Q: The target is a GNAT family acetyltransferase from Gammaproteobacteria.

Target sequence: MIHTPRLLLRQFERPDQPIMTALLGDAEFMAYSPSGAMTTAQAELRFEQLLNAYTLHGTGKLAVIEKSTGQLIGYCGLEAFEYQGEPCVELGYRLARSARGNGYATEASQVVLESAKKAGYSRILALTEHDNVRSKHILARLGFVARETGIFDGMQVQFFEKRW

Starting binder: MRSSFPIFRSREDMERFASSIIRSYKDDPSRLAELFKELFKQTGNREMRELYKELFEEVKRRS

Here is the predicted structure of the unmutated complex.
Amino acid sequence: MIHTPRLLLRQFERPDQPIMTALLGDAEFMAYSPSGAMTTAQAELRFEQLLNAYTLHGTGKLAVIEKSTGQLIGYCGLEAFEYQGEPCVELGYRLARSARGNGYATEASQVVLESAKKAGYSRILALTEHDNVRSKHILARLGFVARETGIFDGMQVQFFEKRW
Amino acid sequence: MRSSFPIFRSREDMERFASSIIRSYKDDPSRLAELFKELFKQTGNREMRELYKELFEEVKRRS
């Protein structure tokens, strides 16, 4: 479990399922994603991935809890994926519409990246939809450098990379 | 940002994930079948087809 001044980051737990699946089914929450809002079955399967990620891969996206309200407002963390035939980790975050504009994505991502450096990661990737200007600014502030563009899951994306 | 499904490095990891889903939903066979159908659709993997068949037979036995 990781603390920031305003946030608690922890692994997902089964009681998070109703809230997290509702967020995954929400079009505003899922803006700039290849799938958009998820169906019930898609959201539940995604929640099972989130719940099992640490057991399967040794890392995963964390539940982001706003301390002032105790509410689960989204996720942030490193998730395993494969890029160009090579295993990698990707930084990803999403926050509820009502929680945006408070600097929370940067706050959560900074502590995740600090934890990753201590754990021995030397390279982190991030992908964002081509037109997602705010996410590009956040990634730049976090020390990510723009790399190639491409198509991922049918969506035009910009790849970013951070190294130590 | 990213919503793709888990990267399985081995058959063992695939089986662990499928088994976790089966264990979590064993008392809701229609929901378990829906989840496994969605998992199958997104992977297309032959080993997942075999796990799906076994799940279906188990669900039918409990009906």
């Amino acid at each position: 479990m990781i603390h920031t001044p305003r946030l608690l980051l922890r692994q997902f737990e089964r009681p998070d399922q109703p809230i997290m699946t509702a967020l995954l089914g929400d079009a505003e929450f899922m803006a700039y994603s290849p799938s958009g809002a998820m169906t019930t079955a898609q959201a539940e399967l995604r929640f099972e991935q989130l719940l099992n990620a640490y057991t399967l891969h040794g890392t995963g996206k964390l539940a982001v809890i706003e301390k002032s309200t105790g509410q689960l407002i989204g996720y942030c963390g490193l998730e395993a994926f494969e890029y160009q035939g090579e295993p990698c980790v990707e930084l990803g975050y999403r926050l509820a519409r009502s929680a945006r504009g408070n600097g929370y994505a940067t706050e959560a991502s900074q502590v995740v990246l600090e934890s990753a450096k201590k754990a021995g990661y030397s390279r982190i990737l991030a992908l964002t939809e081509h037109d997602n200007v705010r996410s590009k600014h956040i990634l730049a502030r976090l020390g990510f450098v723009a790399r190639e563009t491409g198509i991922f899951d049918g969506m035009q994306v910009q790849f970013f990379e951070k190294r130590w | 940002m990213r919503s793709s499904f888990p990267i399985f490095r081995s058959r063992e990891d695939m089986e662990r994930f499928a088994s976790s889903i089966i264990r979590s939903y064993k008392d809701d066979p229609s929901r378990l079948a829906e989840l496994f159908k969605e998992l199958f659709k997104q992977t297309g993997n032959r080993e997942m087809r075999e796990l799906y068949k076994e799940l279906f037979e188990e669900v039918k036995r409990r009906s």

A: All structures and binding changes here come from computational predictions, not measurements.

Q: The first mutant combines S3Q, D13Q and Y25E. Binder Y25 hydrogen-bonds to target Q17 and E48, while S3 and D13 make only glancing contacts. Is it predicted to bind more strongly or more weakly than the start?

A: More weakly, so the start remains the template. Binder Q13 gains a hydrogen bond to the backbone of target L56, but E25 loses both tyrosine bonds and sits near target E48. Charge repulsion there may contribute.

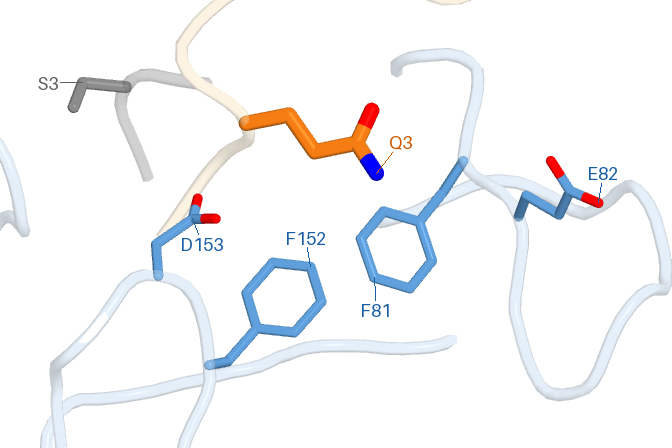
S3Q near target F81, E82, F152 and D153, with the old binder overlaid on the new pose, the old side chain gray, the new orange and target residues blue. Each close-up shows one of several predicted models, with close polar atoms joined by dashes; the text follows the consensus of the predictions, so the two can differ.

Q: Binder F5 rests against target L45 and Q49, and binder L35 against target E44 and L45. With F5Y and L35K, is modelled binding tighter?

A: No, far less tight, and no reliable pose emerges. Placing a charged lysine against the target's hydrophobic L45 could be costly, though the tyrosine may also matter.

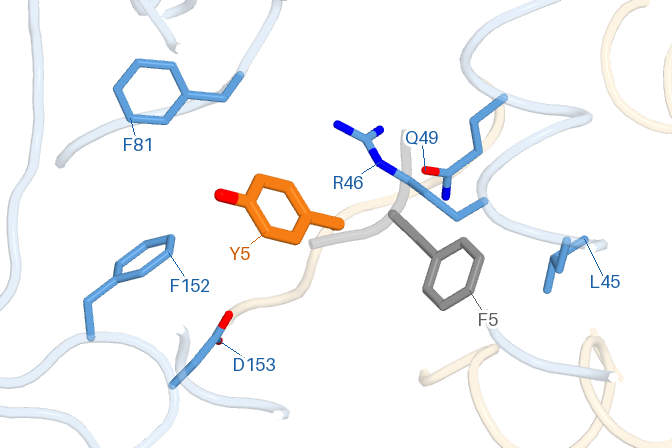
F5Y overlaid on the earlier pose, near target L45, Q49 and F81.

Q: Which way does predicted affinity move with L35I, at that same site, plus D13S, where the aspartate grazes target L56?

A: Upward, and this becomes the template. Binder I35 still meets target E44 and L45, and S13 still grazes target L56. Isoleucine's branching may fit better, but the contacts don't explain the gain.

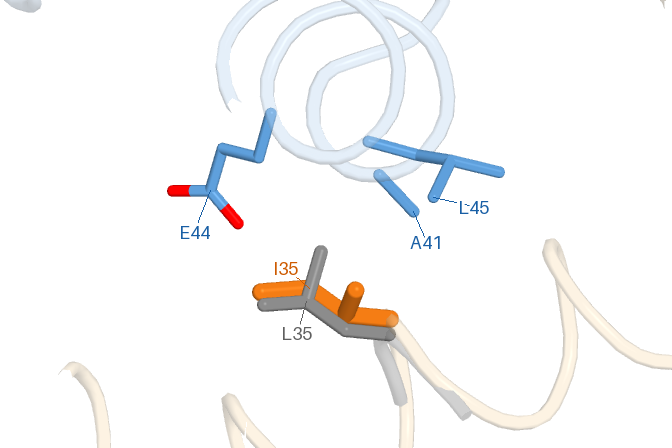
L35I beside target A41, E44 and L45.

Q: In the second helix, binder E38 lies against target A41 and Q42, while the binder's own Q42 brushes target L45 and Q49. Is the prediction for E38A with Q42R better, worse or a tie?

A: Worse. Both positions keep their partners, although binder F17 loses contact with target N52. The cause is unclear.

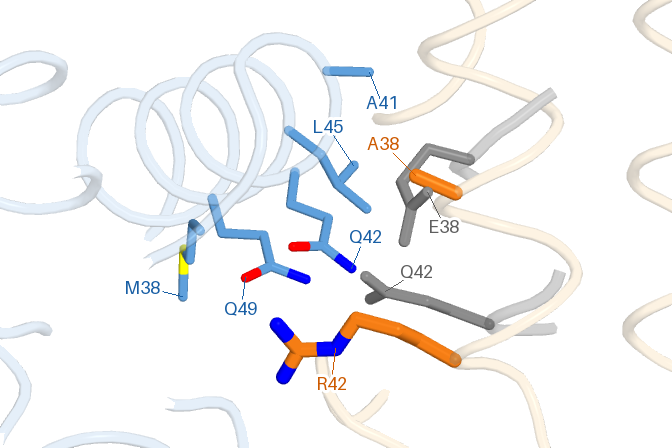
E38A and Q42R with target A41, Q42, L45 and Q49.

Q: In the opening loop, binder R2 touches target F152 and forms a salt bridge with D153, while binder R9 skims target A80 and P87. What change in binding is expected from R2K and R9L?

A: Essentially none, so the template stays. Binder K2 moves to target S35, and L9 meets target H57. The new packing may offset the lost bridge.

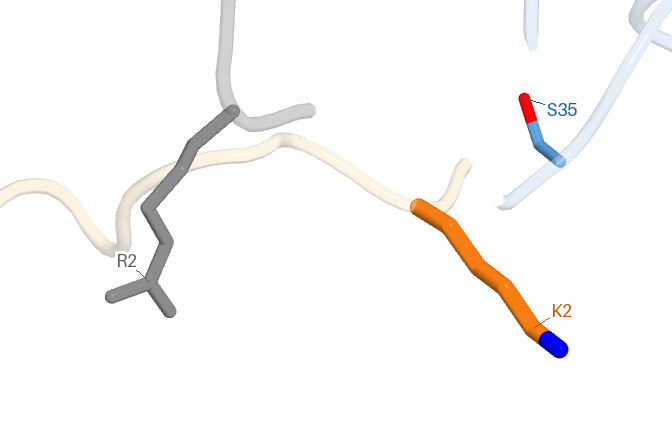
R2K near target S35, with the old binder overlaid on the new pose.

Q: Binder I7 and R9 only brush the target around A80. Do I7Q and R9S make a better predicted binder?

A: No, it's about the same, and neither is kept. Neither new residue holds a steady contact, and there was probably little to lose in this pose.

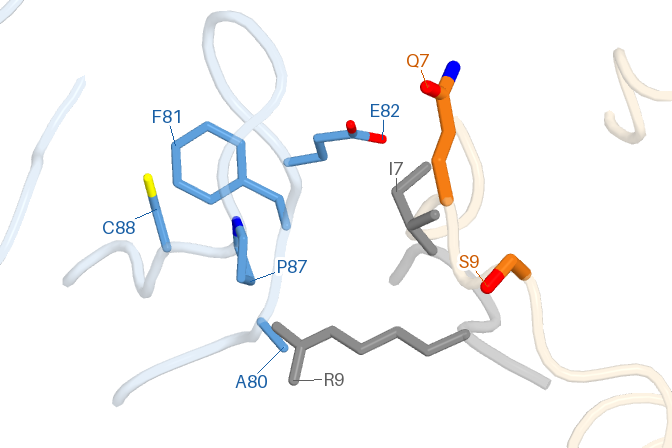
I7Q and R9S near target A80, F81, E82 and P87.

Q: Next come P6V, F17I and E34L. Binder P6 touches target Q49 and H57, F17 spans target L45, E48, Q49, N52 and L56, and E34 grazes target A41. Is computed binding stronger or weaker?

A: Weaker. Binder V6 meets target H57 and A80, and L34 changes little, but I17 retains only target N52 and L56. Isoleucine probably cannot cover the target helix as the broad aromatic ring does.

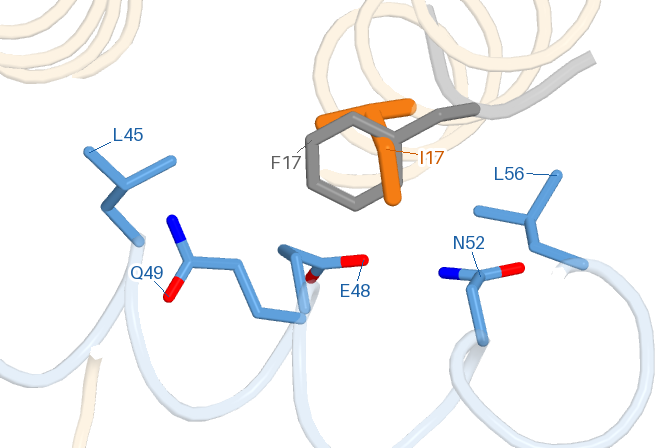
F17I facing target L45, E48, Q49, N52 and L56.

Q: Binder E38 leans on target A41 and Q42, and L39 on target L45. Is a mutant with E38N and L39A expected to bind more tightly?

A: No, much less tightly, with no dependable placement on the target. Shortening two neighbours may strip too much packing from the second helix.

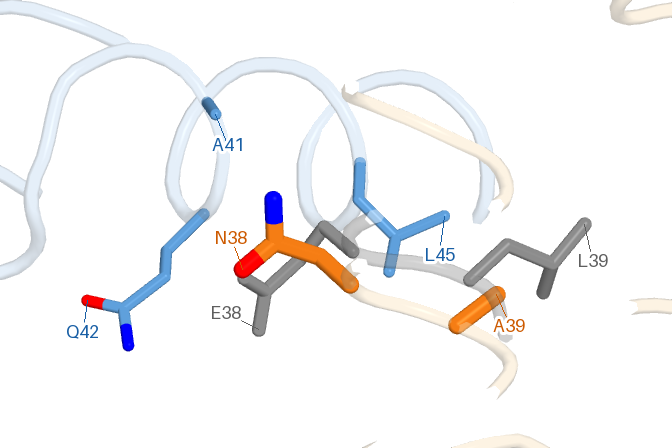
E38N and L39A beside target A41, Q42 and L45.

Q: Binder F8 lightly touches target L56 and H57, and S13 grazes the same leucine. Where does predicted affinity go with F8I and S13D?

A: Upward, giving a new template. The restored D13 now rests against target L56, I8 stays in light contact, and binder F5 regains target Q49. The loop may settle better, but neither mutation can take sole credit.

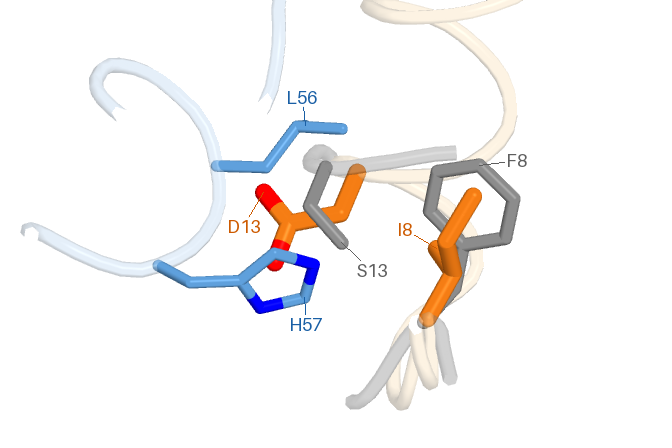
F8I and S13D near target L56 and H57.

Q: Binder I35 sits against target E44 and L45, and E38 against target A41, Q42 and L45. How do I35Y and E38V come out in the prediction: better, worse or tied?

A: Far worse. Binder Y35 hydrogen-bonds to target E44 but leaves L45, while V38 loses target A41. The ring may be too bulky for a spot that suits isoleucine.

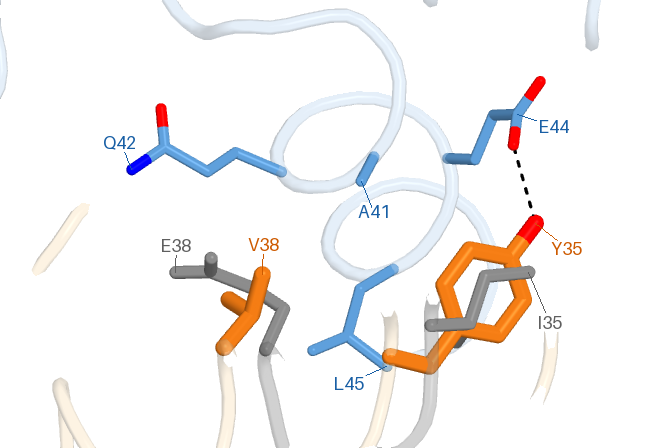
I35Y and E38V with target A41, Q42, E44 and L45.

Q: Binder S4 has no stable contact, and E34 just reaches target A41. In which direction, if any, do S4R and E34A shift modelled binding?

A: It improves, and both join the template. Binder R4 lies against target F152 and forms a salt bridge with D153, while A34 remains peripheral. Arginine's reach toward an acidic partner is a plausible reason.

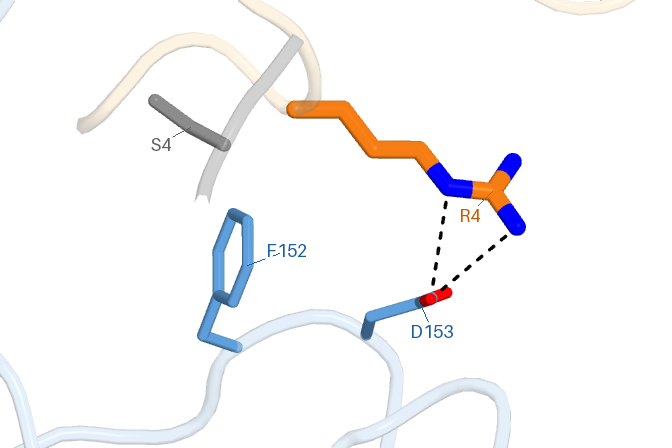
S4R with target F152 and D153, the old binder overlaid on the new pose.

Q: Binder S24 hydrogen-bonds to target R14, and L39 contacts target L45. Are S24G and L39A predicted to improve the binder?

A: No, they make it worse. Binder G24 loses that bond, and Y25 loses its bond to target E48. Binder A39 still touches target L45, but a methyl group presumably buries less of it.

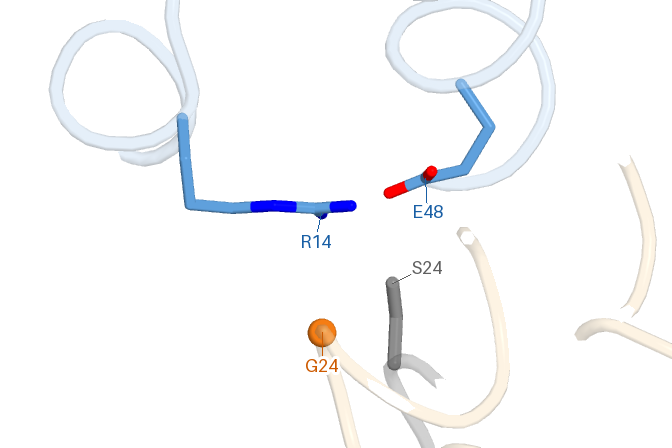
S24G near target R14 and E48.

Q: Binder R4 engages target F152 and D153, while S20 and S24 hydrogen-bond to target N52 and R14 respectively. With R4H, S20I and S24T, is expected binding stronger or weaker?

A: Neither, about on par, so the template stands. The salt bridge and both hydrogen bonds go, but H4 keeps target F152 and I20 nestles against target N52. Packing may compensate for the polar losses.

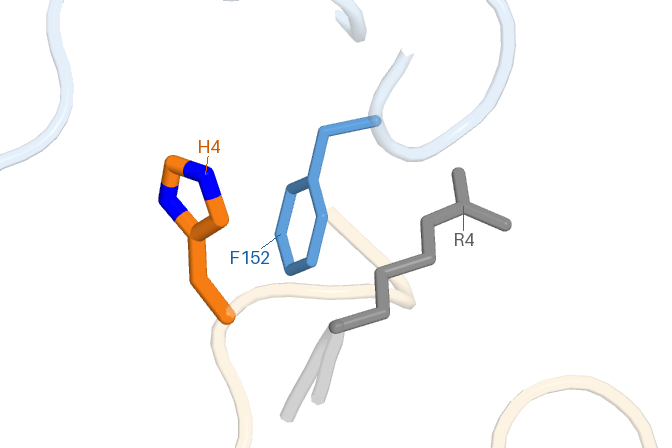
R4H beside target F152, with the old binder overlaid on the new pose.

Q: Binder F5 now grazes target F81, I7 makes backbone hydrogen bonds with target H57 and A80, and S24 bonds to target R14. Do F5L, I7L and S24G tighten predicted binding?

A: Yes, and all three enter the template. Binder L5 meets target Q49, L7 lies on target A80 and F81, and R4 gains a salt bridge to target E79. A better seated loop may outweigh the bond lost at G24.

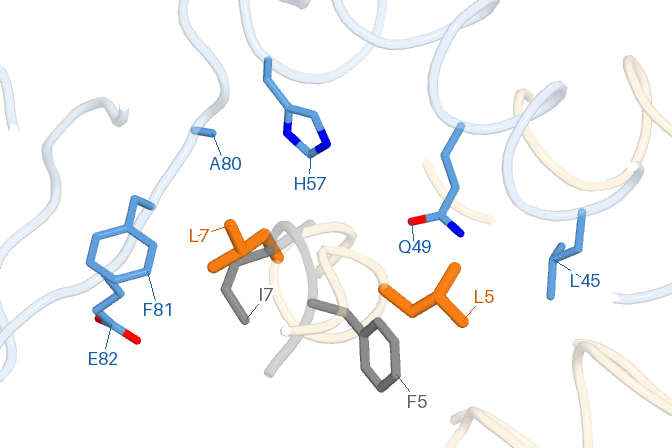
I7L and F5L among target Q49, H57, A80 and F81.

Q: Binder R9 now forms a salt bridge with target E82, while binder R23 and G44 have no lasting contacts. Which way does computed affinity move with R9K, R23E and G44R?

A: It stays about level, and none is kept. No new side chain holds the target steadily, which suggests that the bridge is dispensable.

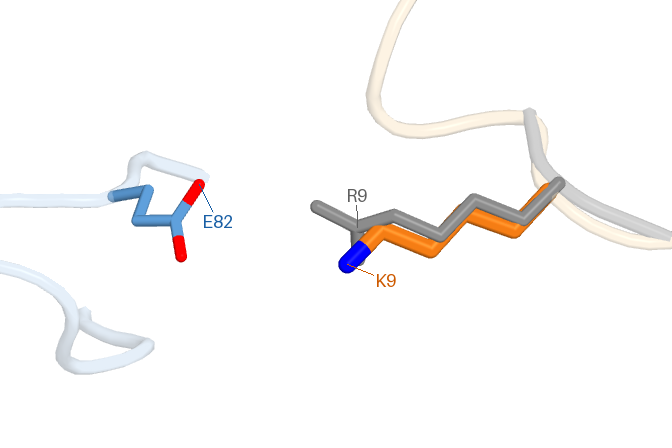
R9K near target E82.

Q: What about R23E with M48L, in the third helix? Neither original residue steadily contacts the target. Is the prediction better, worse or a tie?

A: Worse. Neither replacement engages the target, and binder Q42 loses target L45. Since R23E was tolerated in other company, M48L may disturb the binder's own packing, but that is uncertain.

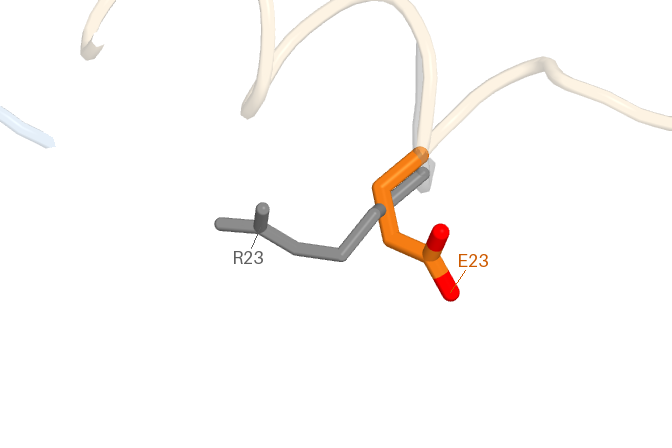
R23E, with no target residue close enough to draw.

Q: Binder R9 pairs with target E82, R16 skims target T55, and L39 touches target L45. What change is predicted for R9K, R16I and L39A?

A: Binding deteriorates. Binder K9 loses the bridge, I16 gains packing against target T55 and L56, and A39 keeps target L45. Every mutant containing L39A fares worse, which points to lost bulk, though that mutation never appears alone.

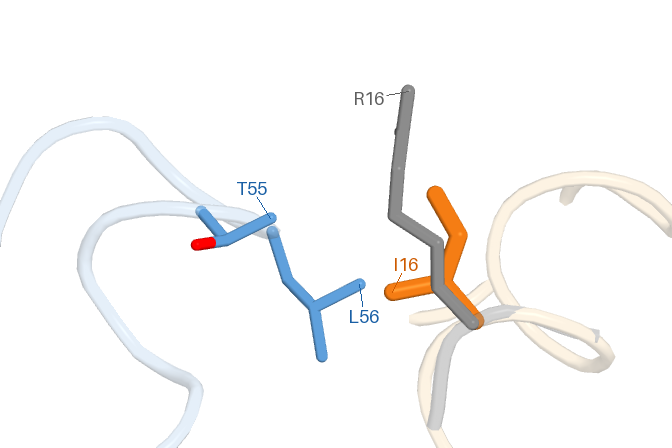
R16I beside target T55 and L56.

Q: Binder R2 touches target F81, bridges to E90 and bonds to D153 through its backbone. Binder S20 hydrogen-bonds to target R14, E48 and N52. Do R2W and S20T make a better modelled binder?

A: No, it's little different, and the template stays. Binder W2 only brushes target E90 and L127, while T20 keeps bonds to target R14 and N52. The contacts don't explain why the losses cost so little.

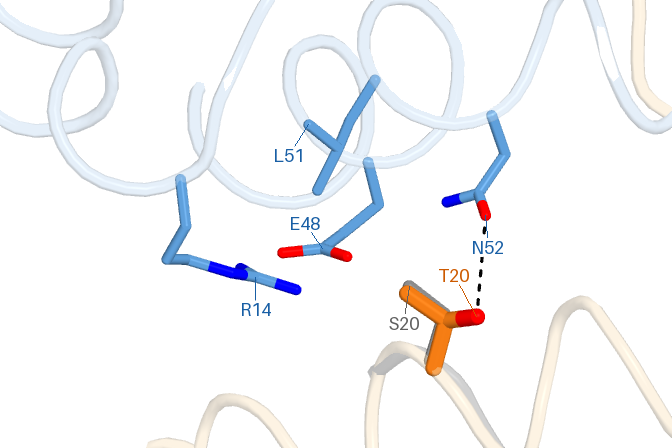
S20T among target R14, E48, L51 and N52.

Q: Binder L7 rests on target A80 and F81, and R31 forms a salt bridge with target E44. With L7I and R31Y, is predicted binding stronger or weaker?

A: Far weaker. Binder I7 shifts to target E82, R4 loses target E79 and A80, and Y31 replaces the salt bridge with a hydrogen bond and packing. Both loop displacement and lost charge pairing could contribute.

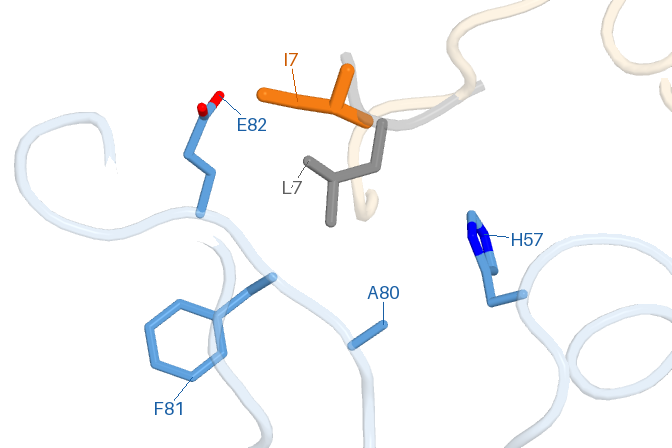
L7I near target H57, A80, F81 and E82.

Q: Which design comes out best overall?

A: The template carrying S4R, F5L, I7L, F8I, S24G, E34A and L35I. It has a confidently modelled interface and is predicted to bind far better than the start.

Final sequence: MRSRLPLIRSREDMERFASSIIRGYKDDPSRLAAIFKELFKQTGNREMRELYKELFEEVKRRS

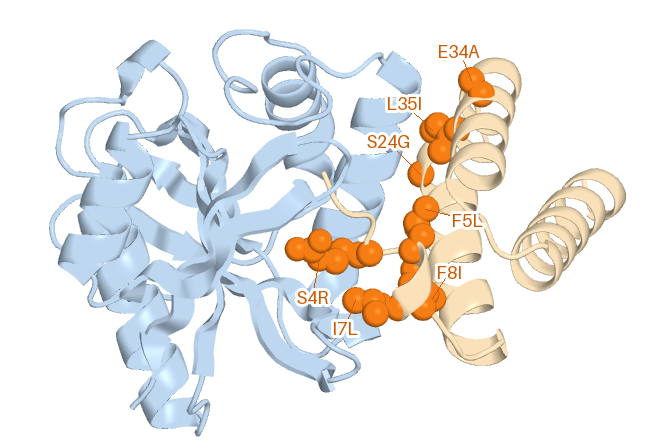
The final complex, with the target pale blue, the binder pale orange and side chains that differ from the start as orange spheres.

Q: What does this target want from a binder?

A: The predictions favor hydrophobic cover for the target helix around L45: an aromatic ring at binder position 17, isoleucine at 35 and leucine at 39. Polar partners border that patch, with binder R31 pairing with target E44, Y25 bonding to target Q17, and E38 lying along target A41 and Q42. In the loop, they favor arginine at 4, reaching target E79 and E90, and aliphatic residues at 5, 7 and 8, against target Q49, F81 and L56 respectively. Binder positions 2, 9, 20 and 24 seem more forgiving.

Because the mutations come in groups, the cautions are inferences: avoid shrinking 17, 38 or 39, putting charge or a large ring at 35, removing the positive charge at 31, or placing an acid at 25 beside target E48.